Designing a minibinder against an Aphanothece hegewaldii antitoxin

The target is the antitoxin component of a toxin-antitoxin system from Aphanothece hegewaldii.

Target sequence: MDSLRQDNPDDTKNKSVNKAVHENQDFVHPQLESRIASILGLADQPTDTGSLRLQVREGLPPTTVGEVERYLEIARKQLVKLTGISERTVSRKCQRQQLLDPVVSDRLFRIARIAAGAEEVFESQLKARLWLKRPNRALGGAIPLDLLDTDAGTLQVSDLLGRIEYGVFS

Starting binder sequence: SVDEEDFDDLFDEFLDELEEAIDDEEMLERFIEDFRELRREIEEGEYASDPEAQAEVLEDLFRWQLIGFLAAAQ

This is the structural model for those sequences.
């Protein structure tokens, strides 16, 4: 009995490698994607990066606008500035059961992704929200939320969150 | 009272840390202004009746902004 188990080191190595790959993918991707989906009000279905990408390409439900506003505790006027969609357009799409345009949907996804990342770093929805809404000297006095109107600004905020996380754990 | 004394102690601690970390007098003044503005908004906001939570949030947010700034300077 003993020698047969030791003759299966390839099986043990394969299981360890597969388990490590699964744990990395599950730990990093599913938790973040699930949180993004929750912030967008899509929490009833499991999601992954590929699923959310397809949903954004098809267009997000107009209820997503209200969900992001509620999460960030911001006025519609500010969200219009970040996404370019007016309240009139949101109301019309909701009434007609139509999805948002892909460009607006991508901007909402971008905001939700940063919010989820901030939650992960600060381990608090409240602290993440406050951090996003206050001037930051690392950003030249800009408010992180205000930079999310472009992909370049979003990258700056994402990089800053990474630097903060690295500095806390270094 | 006690709550006001706790905030004064926190401010003095941060001021010492700022003066050691930041040579630029204008930037030092900006961080001091940021601390006071953040304190005021936290006191007037969601935590208006919870001084212990106010102090914790203020300390965490201000420290994370300073850490981010110093990391960006490198």
């Amino acid at each position: 009995m003993d020698s047969l188990r030791q003759d299966n080191p390839d099986d043990t190595k394969n299981k360890s490698v597969n388990k490590a790959v699964h744990e990395n993918q599950d730990f990093v991707h599913p938790q973040l994607e699930s949180r993004i989906a929750s912030i967008l009000g899509l929490a009833d279905q499991p999601t992954d990066t590929g699923s959310l990408r397809l949903q954004v390409r098809e267009g997000l439900p107009p209820t997503t606008v209200g969900e992001v506003e509620r999460y960030l505790e911001i006025a519609r006027k500010q969200l219009v500035k970040l996404t370019g969609i007016s309240e009139r357009t949101v109301s019309r799409k909701c009434q007609r059961q139509q999805l948002l345009d892909p460009v607006v949907s991508d901007r909402l996804f971008r905001i939700a992704r940063i919010a989820a990342g901030a939650e992960e770093v600060f381990e608090s929805q409240l602290k993440a929200r406050l951090w996003l809404k206050r001037p930051n000297r690392a950003l030249g006095g800009a408010i992180p939320l205000d930079l999310l109107d472009t992909d370049a600004g979003t990258l700056q905020v994402s990089d800053l969150l990474g630097r903060i996380e690295y500095g806390v754990f270094s | 009272s006690v709550d006001e004394e706790d905030f004064d102690d926190l401010f003095d601690e941060f001021l010492d840390e700022l003066e050691e970390a930041i040579d630029d007098e204008e930037m030092l003044e900006r961080f001091i202004e940021d601390f006071r503005e953040l304190r005021r908004e936290i006191e007037e906001g969601e935590y208006a009746s919870d001084p212990e939570a106010q102090a914790e949030v203020l300390e965490d947010l201000f420290r994370w902004q300073l850490i981010g700034f110093l990391a960006a300077a490198q």

All structures and binding changes described here are a computational model's predictions, not experimental observations.

1. In the binder's third helix, Leu61 rests against the target's Leu130 and Trp131, and Ala72 against its Ala138. How does L61F+A72D compare with the starting design, the first parent? Predicted binding is much weaker, and the model cannot place the variant reliably. A bulkier ring at 61 or a charge beside the small, nonpolar Ala138 could be responsible, but the pair cannot be separated.

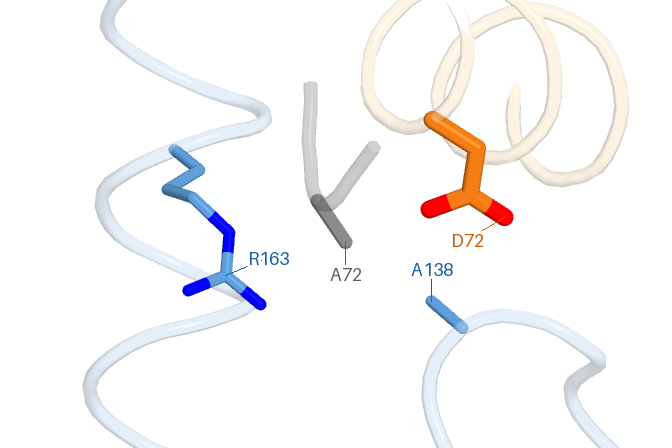
A72D laid onto the parent's pose near target Ala138 and Arg163, with the old side chain in gray, the new one in orange and target residues in blue. Dashes in these pictures mark polar contacts in a single prediction; the discussion ignores those that don't recur across predictions.

2. The binder's Phe31, in the second helix, lies against target Arg137, while Asp60, in the third, forms a salt bridge with target Lys127. What does F31D+D60E do? Computed binding goes down sharply, and no dependable arrangement of the complex emerges. Aspartate could in principle pair with arginine, but it gives up the broad ring that Arg137 leans on. Either replacement might contribute.

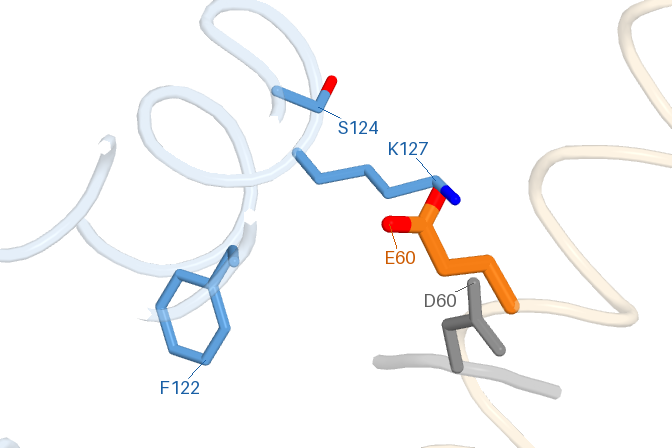
D60E laid onto the parent's pose, with target Phe122, Ser124 and Lys127.

3. Ala71, near the end of the binder's third helix, touches target Arg163. Does A71V change anything? It is predicted to be harmless, with no clear gain, so the parent stays. Valine keeps the contact, and a backbone hydrogen bond to Arg163 appears. The site seems to have room for a slightly larger side chain without rewarding it.

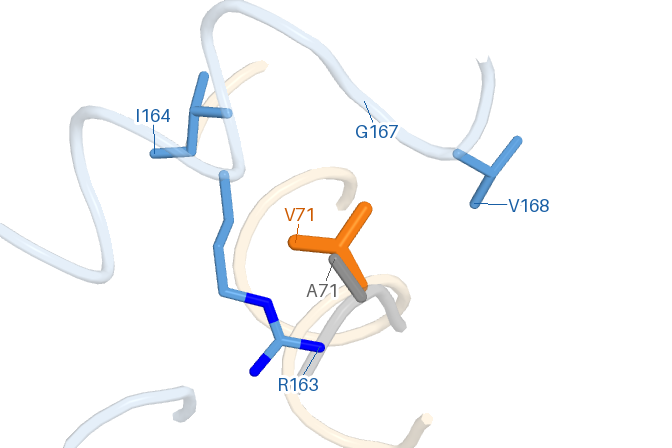
A71V with target Arg163, Ile164, Gly167 and Val168.

4. The binder's Phe31 covers target Arg137, and its Leu61 meets target Leu130 and Trp131. What follows from putting amides at both positions, in F31N+L61Q? Predicted binding is far weaker, and the binder's placement becomes uncertain. Removing nonpolar surface from both helices probably undermines the interface, though each replacement's share is unknown.

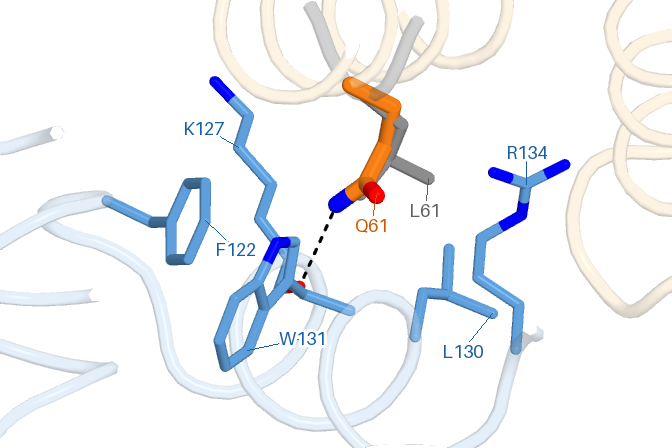
L61Q with target Phe122, Lys127, Leu130, Trp131 and Arg134.

5. The binder's Asp60 pairs with target Lys127. How does D60E, which keeps the charge and adds a methylene, fare alone? It is expected to reduce affinity. Glu60 still bridges to Lys127 and now also lies against it, but the binder's Glu56 and Trp64 lose their contacts with that lysine. A new salt bridge from binder Glu37 to target Arg134 does not compensate. The longer acid probably disturbs the way these neighbors share Lys127. The loss is smaller than in variant 2, suggesting that F31D added to the damage there.

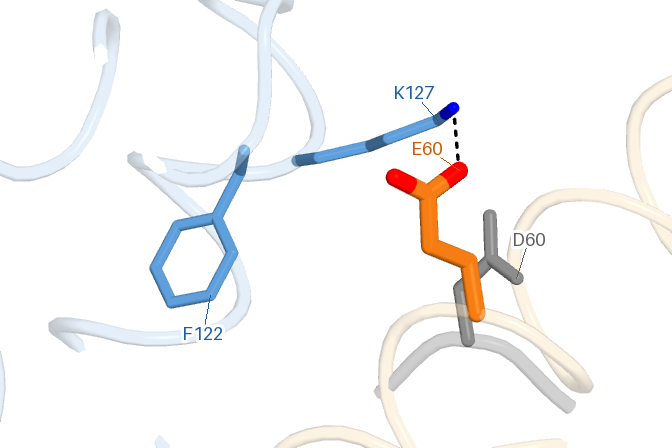
D60E with target Phe122 and Lys127.

6. Glu41, in the binder's second helix, makes a salt bridge with target Arg134, and Ala71 touches target Arg163. Where does E41Q+A71Q leave the design? Computed binding goes down. Gln41 offers Arg134 a neutral hydrogen bond, Gln71 remains against Arg163, and binder Ile67 picks up target Gly167. Losing the charge pair is a plausible cause, although glutamine at 71 is not tested separately.

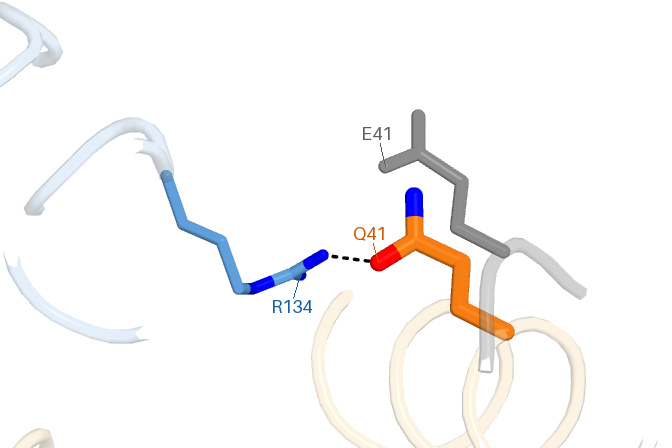
E41Q with target Arg134.

7. In the binder's third helix, Glu56 pairs with target Lys127 and Phe69 sits against target Arg137. What is the effect of E56R+F69M? The pair is predicted to be very harmful, leaving no trustworthy binding geometry. Arginine would put a positive charge near Lys127, and methionine lacks a flat aromatic face for Arg137. Either or both may explain the loss.

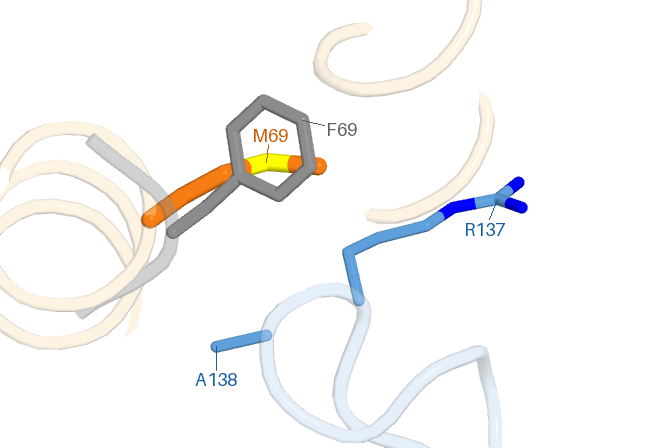
F69M with target Arg137 and Ala138.

8. Tyr47, in the loop between the binder's second and third helices, contacts target Leu126. What happens with Y47L? Predicted binding is stronger, and this variant becomes the parent. Leu47 keeps the contact, binder Glu46 now also reaches Leu126, and binder Glu37 gains a salt bridge with target Arg134. A compact aliphatic side chain may let the loop settle more closely around the target's leucine.

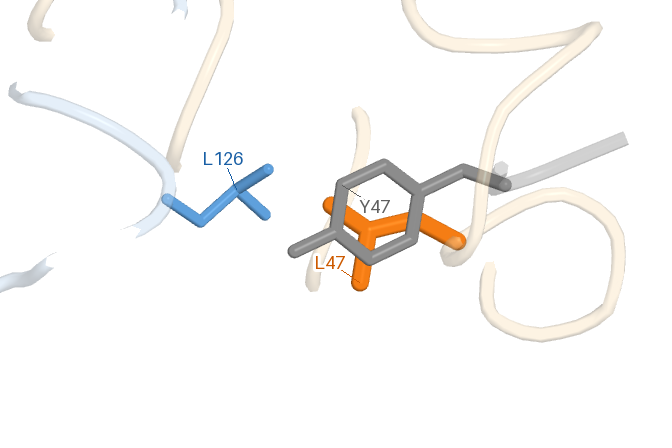
Y47L with target Leu126.

9. In the parent's loop, Leu47 touches target Leu126, while Ala48 has no lasting contact with the target. How do aromatic rings at both positions, L47Y+A48F, perform? They are expected to reduce affinity. Tyr47 reaches target Leu126 and Leu130, and Phe48 meets Leu126, but the Glu37 salt bridge disappears and Glu46 leaves Leu126. Glu46 also moves away from the like-charged target Glu73, yet that relief is not enough. The rings may shift the loop from a better position.

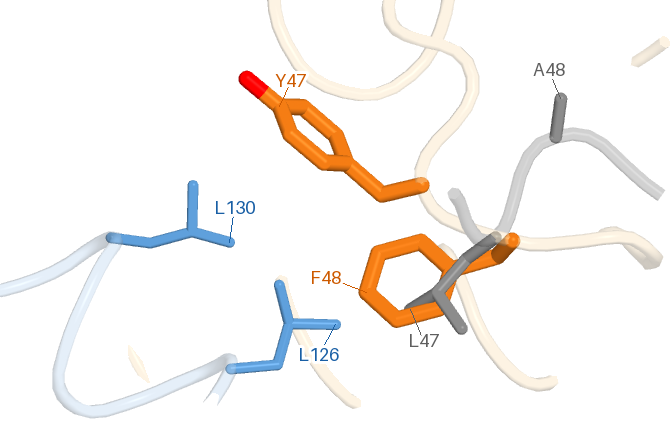
L47Y+A48F with target Leu126 and Leu130.

10. Binder Ala48 makes no steady contact from its place in the loop. What does A48F do with Leu47 left in place? Computed binding goes down. Phe48 reaches target Leu126, but binder Glu37 loses its bridge to Arg134 and binder Gln65 loses a hydrogen bond to target Asn136. The added bulk may alter how the whole binder sits, so a local gain in contact costs interactions elsewhere.

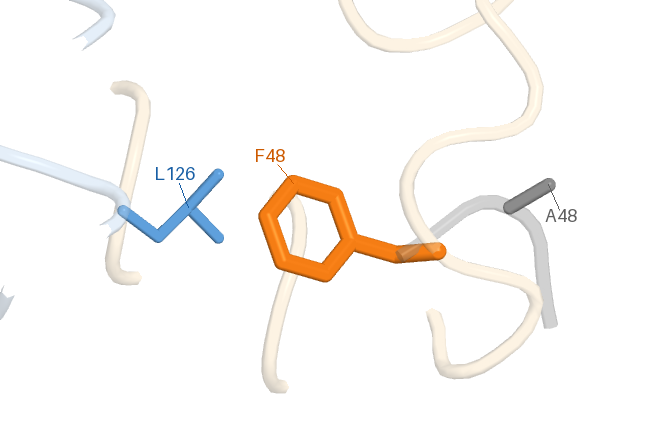
A48F with target Leu126.

11. Glu20, in the binder's first helix, has no regular partner on the target, and Ala72 touches target Ala138. What comes of E20A+A72S? Predicted binding is essentially unchanged, and the parent is retained. Ala20 stays out of the interface, while Ser72 keeps the Ala138 contact and adds a hydrogen bond to target Arg163. Serine appears small enough to fit, and its new bond may merely replace one to water.

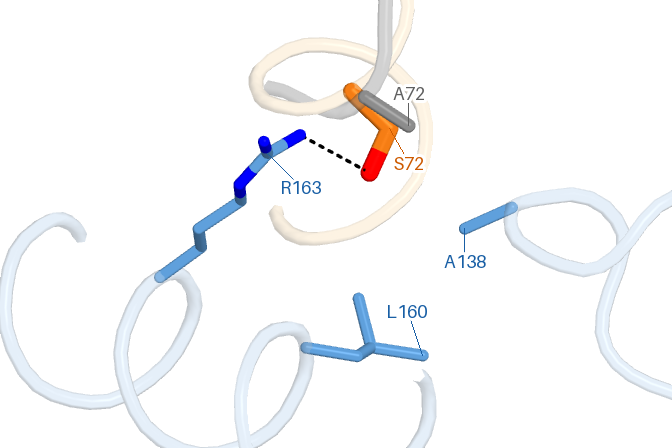
A72S with target Ala138, Leu160 and Arg163.

12. Met27, in the binder's second helix, lies along target Arg137, and Leu47 contacts target Leu126. How does M27E+L47Y fare? Computed binding goes down steeply. Tyr47 still meets Leu126, but Glu27 hardly reaches Arg137 despite its opposite charge. Restoring tyrosine undoes the gain of variant 8, and the larger loss here suggests that methionine's nonpolar contact matters too.

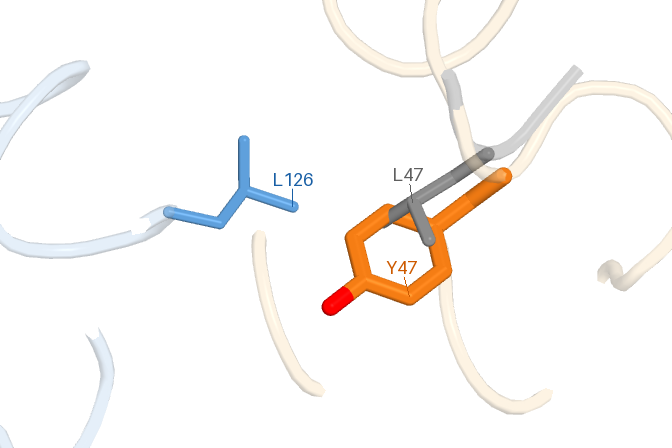
L47Y with target Leu126.

13. Val57, in the binder's third helix, sits against target Lys127. What does one extra carbon, in V57L, do? It is predicted to be very harmful. Leu57 touches both Lys127 and target Leu130, but the salt bridge from binder Glu56 to Lys127 is lost. As with D60E, a longer side chain seems to upset a close fit around this lysine.

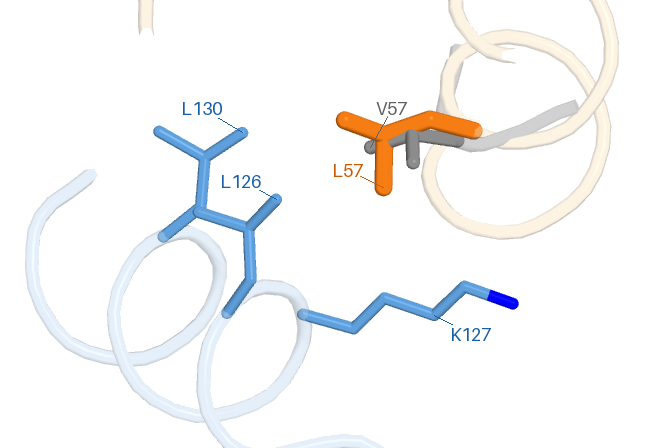
V57L with target Leu126, Lys127 and Leu130.

14. The binder's loop residue Glu46 bridges to target Arg129, touches Leu126 and lies near the like-charged Glu73, while binder Leu61 meets target Leu130 and Trp131. What is the result of E46G+L61Q? Predicted binding is much weaker, with no well-defined complex. Glycine removes a possible repulsion but also a salt bridge, and may loosen the loop. Glutamine brings a polar group to a hydrophobic patch. Both variants containing L61Q lose heavily, though neither isolates it.

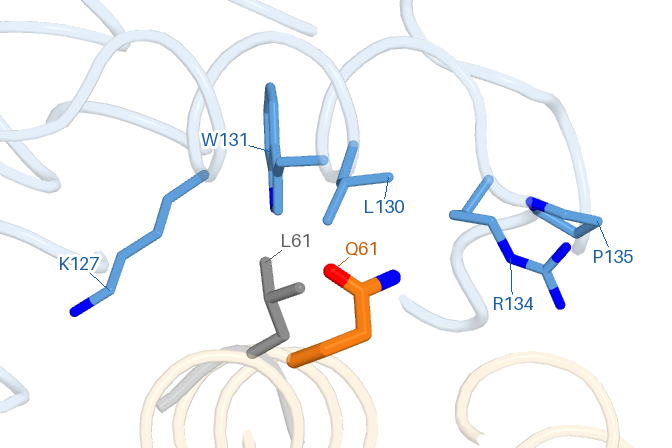
L61Q with target Lys127, Leu130, Trp131, Arg134 and Pro135.

15. Leu38, in the binder's second helix, leans on target Arg134, and Phe69, in the third, on target Arg137. How does L38D+F69Y compare with the parent? It is expected to enhance affinity and becomes the new parent, keeping Leu47. Asp38 forms a salt bridge with Arg134, and Tyr69 preserves the ring contact with Arg137. Binder Glu41 also closes in on Arg134, and binder Val57 gains target Leu126. The added charge pair is an appealing explanation, but the benefit can only be assigned to the two replacements together.

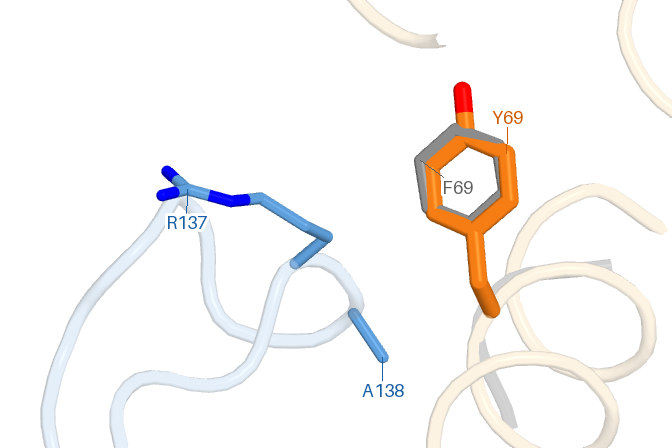
F69Y with target Arg137 and Ala138.

16. In this parent, loop residue Leu47 still touches target Leu126, and Ala48 has no steady contact. What does L47Y+A48F do alongside Asp38 and Tyr69? Computed binding goes down. Tyr47 contacts Leu126 and Leu130, Phe48 finds no stable partner, and binder Val57 loses Leu126. This agrees with the earlier hints that rings in the loop hinder the fit of nearby residues.

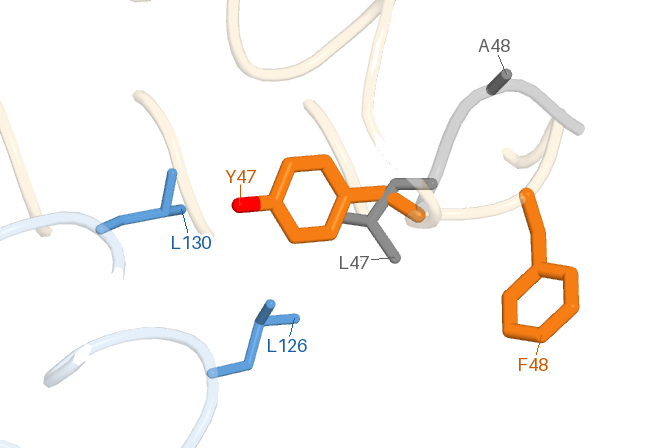
L47Y+A48F with target Leu126 and Leu130.

17. The binder's Asp38 pairs with target Arg134, and its Ala72 touches target Ala138. What happens with D38Q+A72K? Predicted binding is far weaker, and the model cannot settle on a placement. Glutamine gives up the charge pair, while lysine would bring a long, positive side chain near target Arg137 and Arg163. Since neutral leucine at 38 was compatible with a defined complex, Lys72 is suspect, but its role is not isolated.

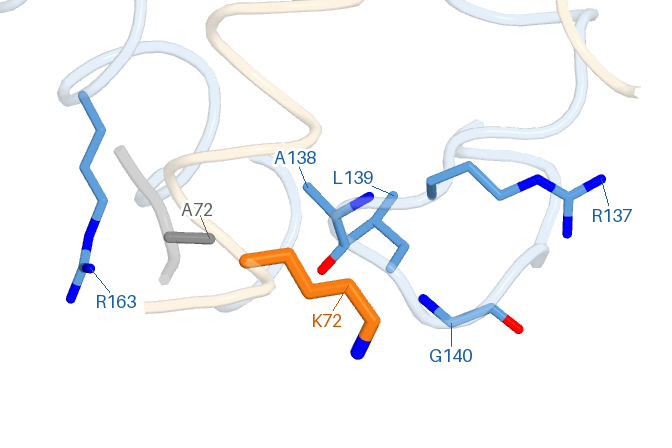
A72K laid onto the parent's pose, with target Arg137, Ala138, Leu139, Gly140 and Arg163.

The best design overall is variant 15, which carries L38D+Y47L+F69Y. Its interface is modelled with confidence, and its predicted binding is much stronger than that of the starting design.

Final binder sequence: SVDEEDFDDLFDEFLDELEEAIDDEEMLERFIEDFREDRREIEEGELASDPEAQAEVLEDLFRWQLIGYLAAAQ

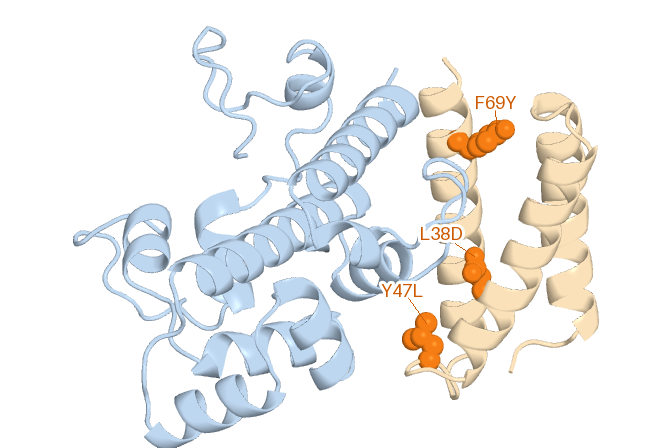
The whole final complex, with the target in pale blue, the binder in pale orange and the side chains that differ from the start as orange spheres.

The predictions favor a binder that meets this target's positive side chains with well-placed acids. Binder Glu37, Asp38 and Glu41 pair with target Arg134, Glu56 and Asp60 with Lys127, Glu46 with Arg129, and Asp34 with Arg137. Charge alone does not appear sufficient at Arg137, where the favored design also supplies Met27 and aromatic rings at 31 and 69.

The modelled hydrophobic contacts come from binder Leu47 and Val57 on target Leu126, Ile42 on Leu130, Leu61 on Trp131, and Trp64 on Phe122, Trp131 and Ile164. Trp64 is never varied, so its importance is inferred from its contacts. Small residues suit the binder's tip near target Ala138 and Arg163, with alanine or valine at 71 and alanine or serine at 72.

The predictions argue most directly against longer side chains at binder positions 57 and 60 and against rings at 47 and 48. With less certainty, because the replacements came in pairs, they also disfavor removing interface acids, making 27, 31 or 61 polar, and putting a charge at 72.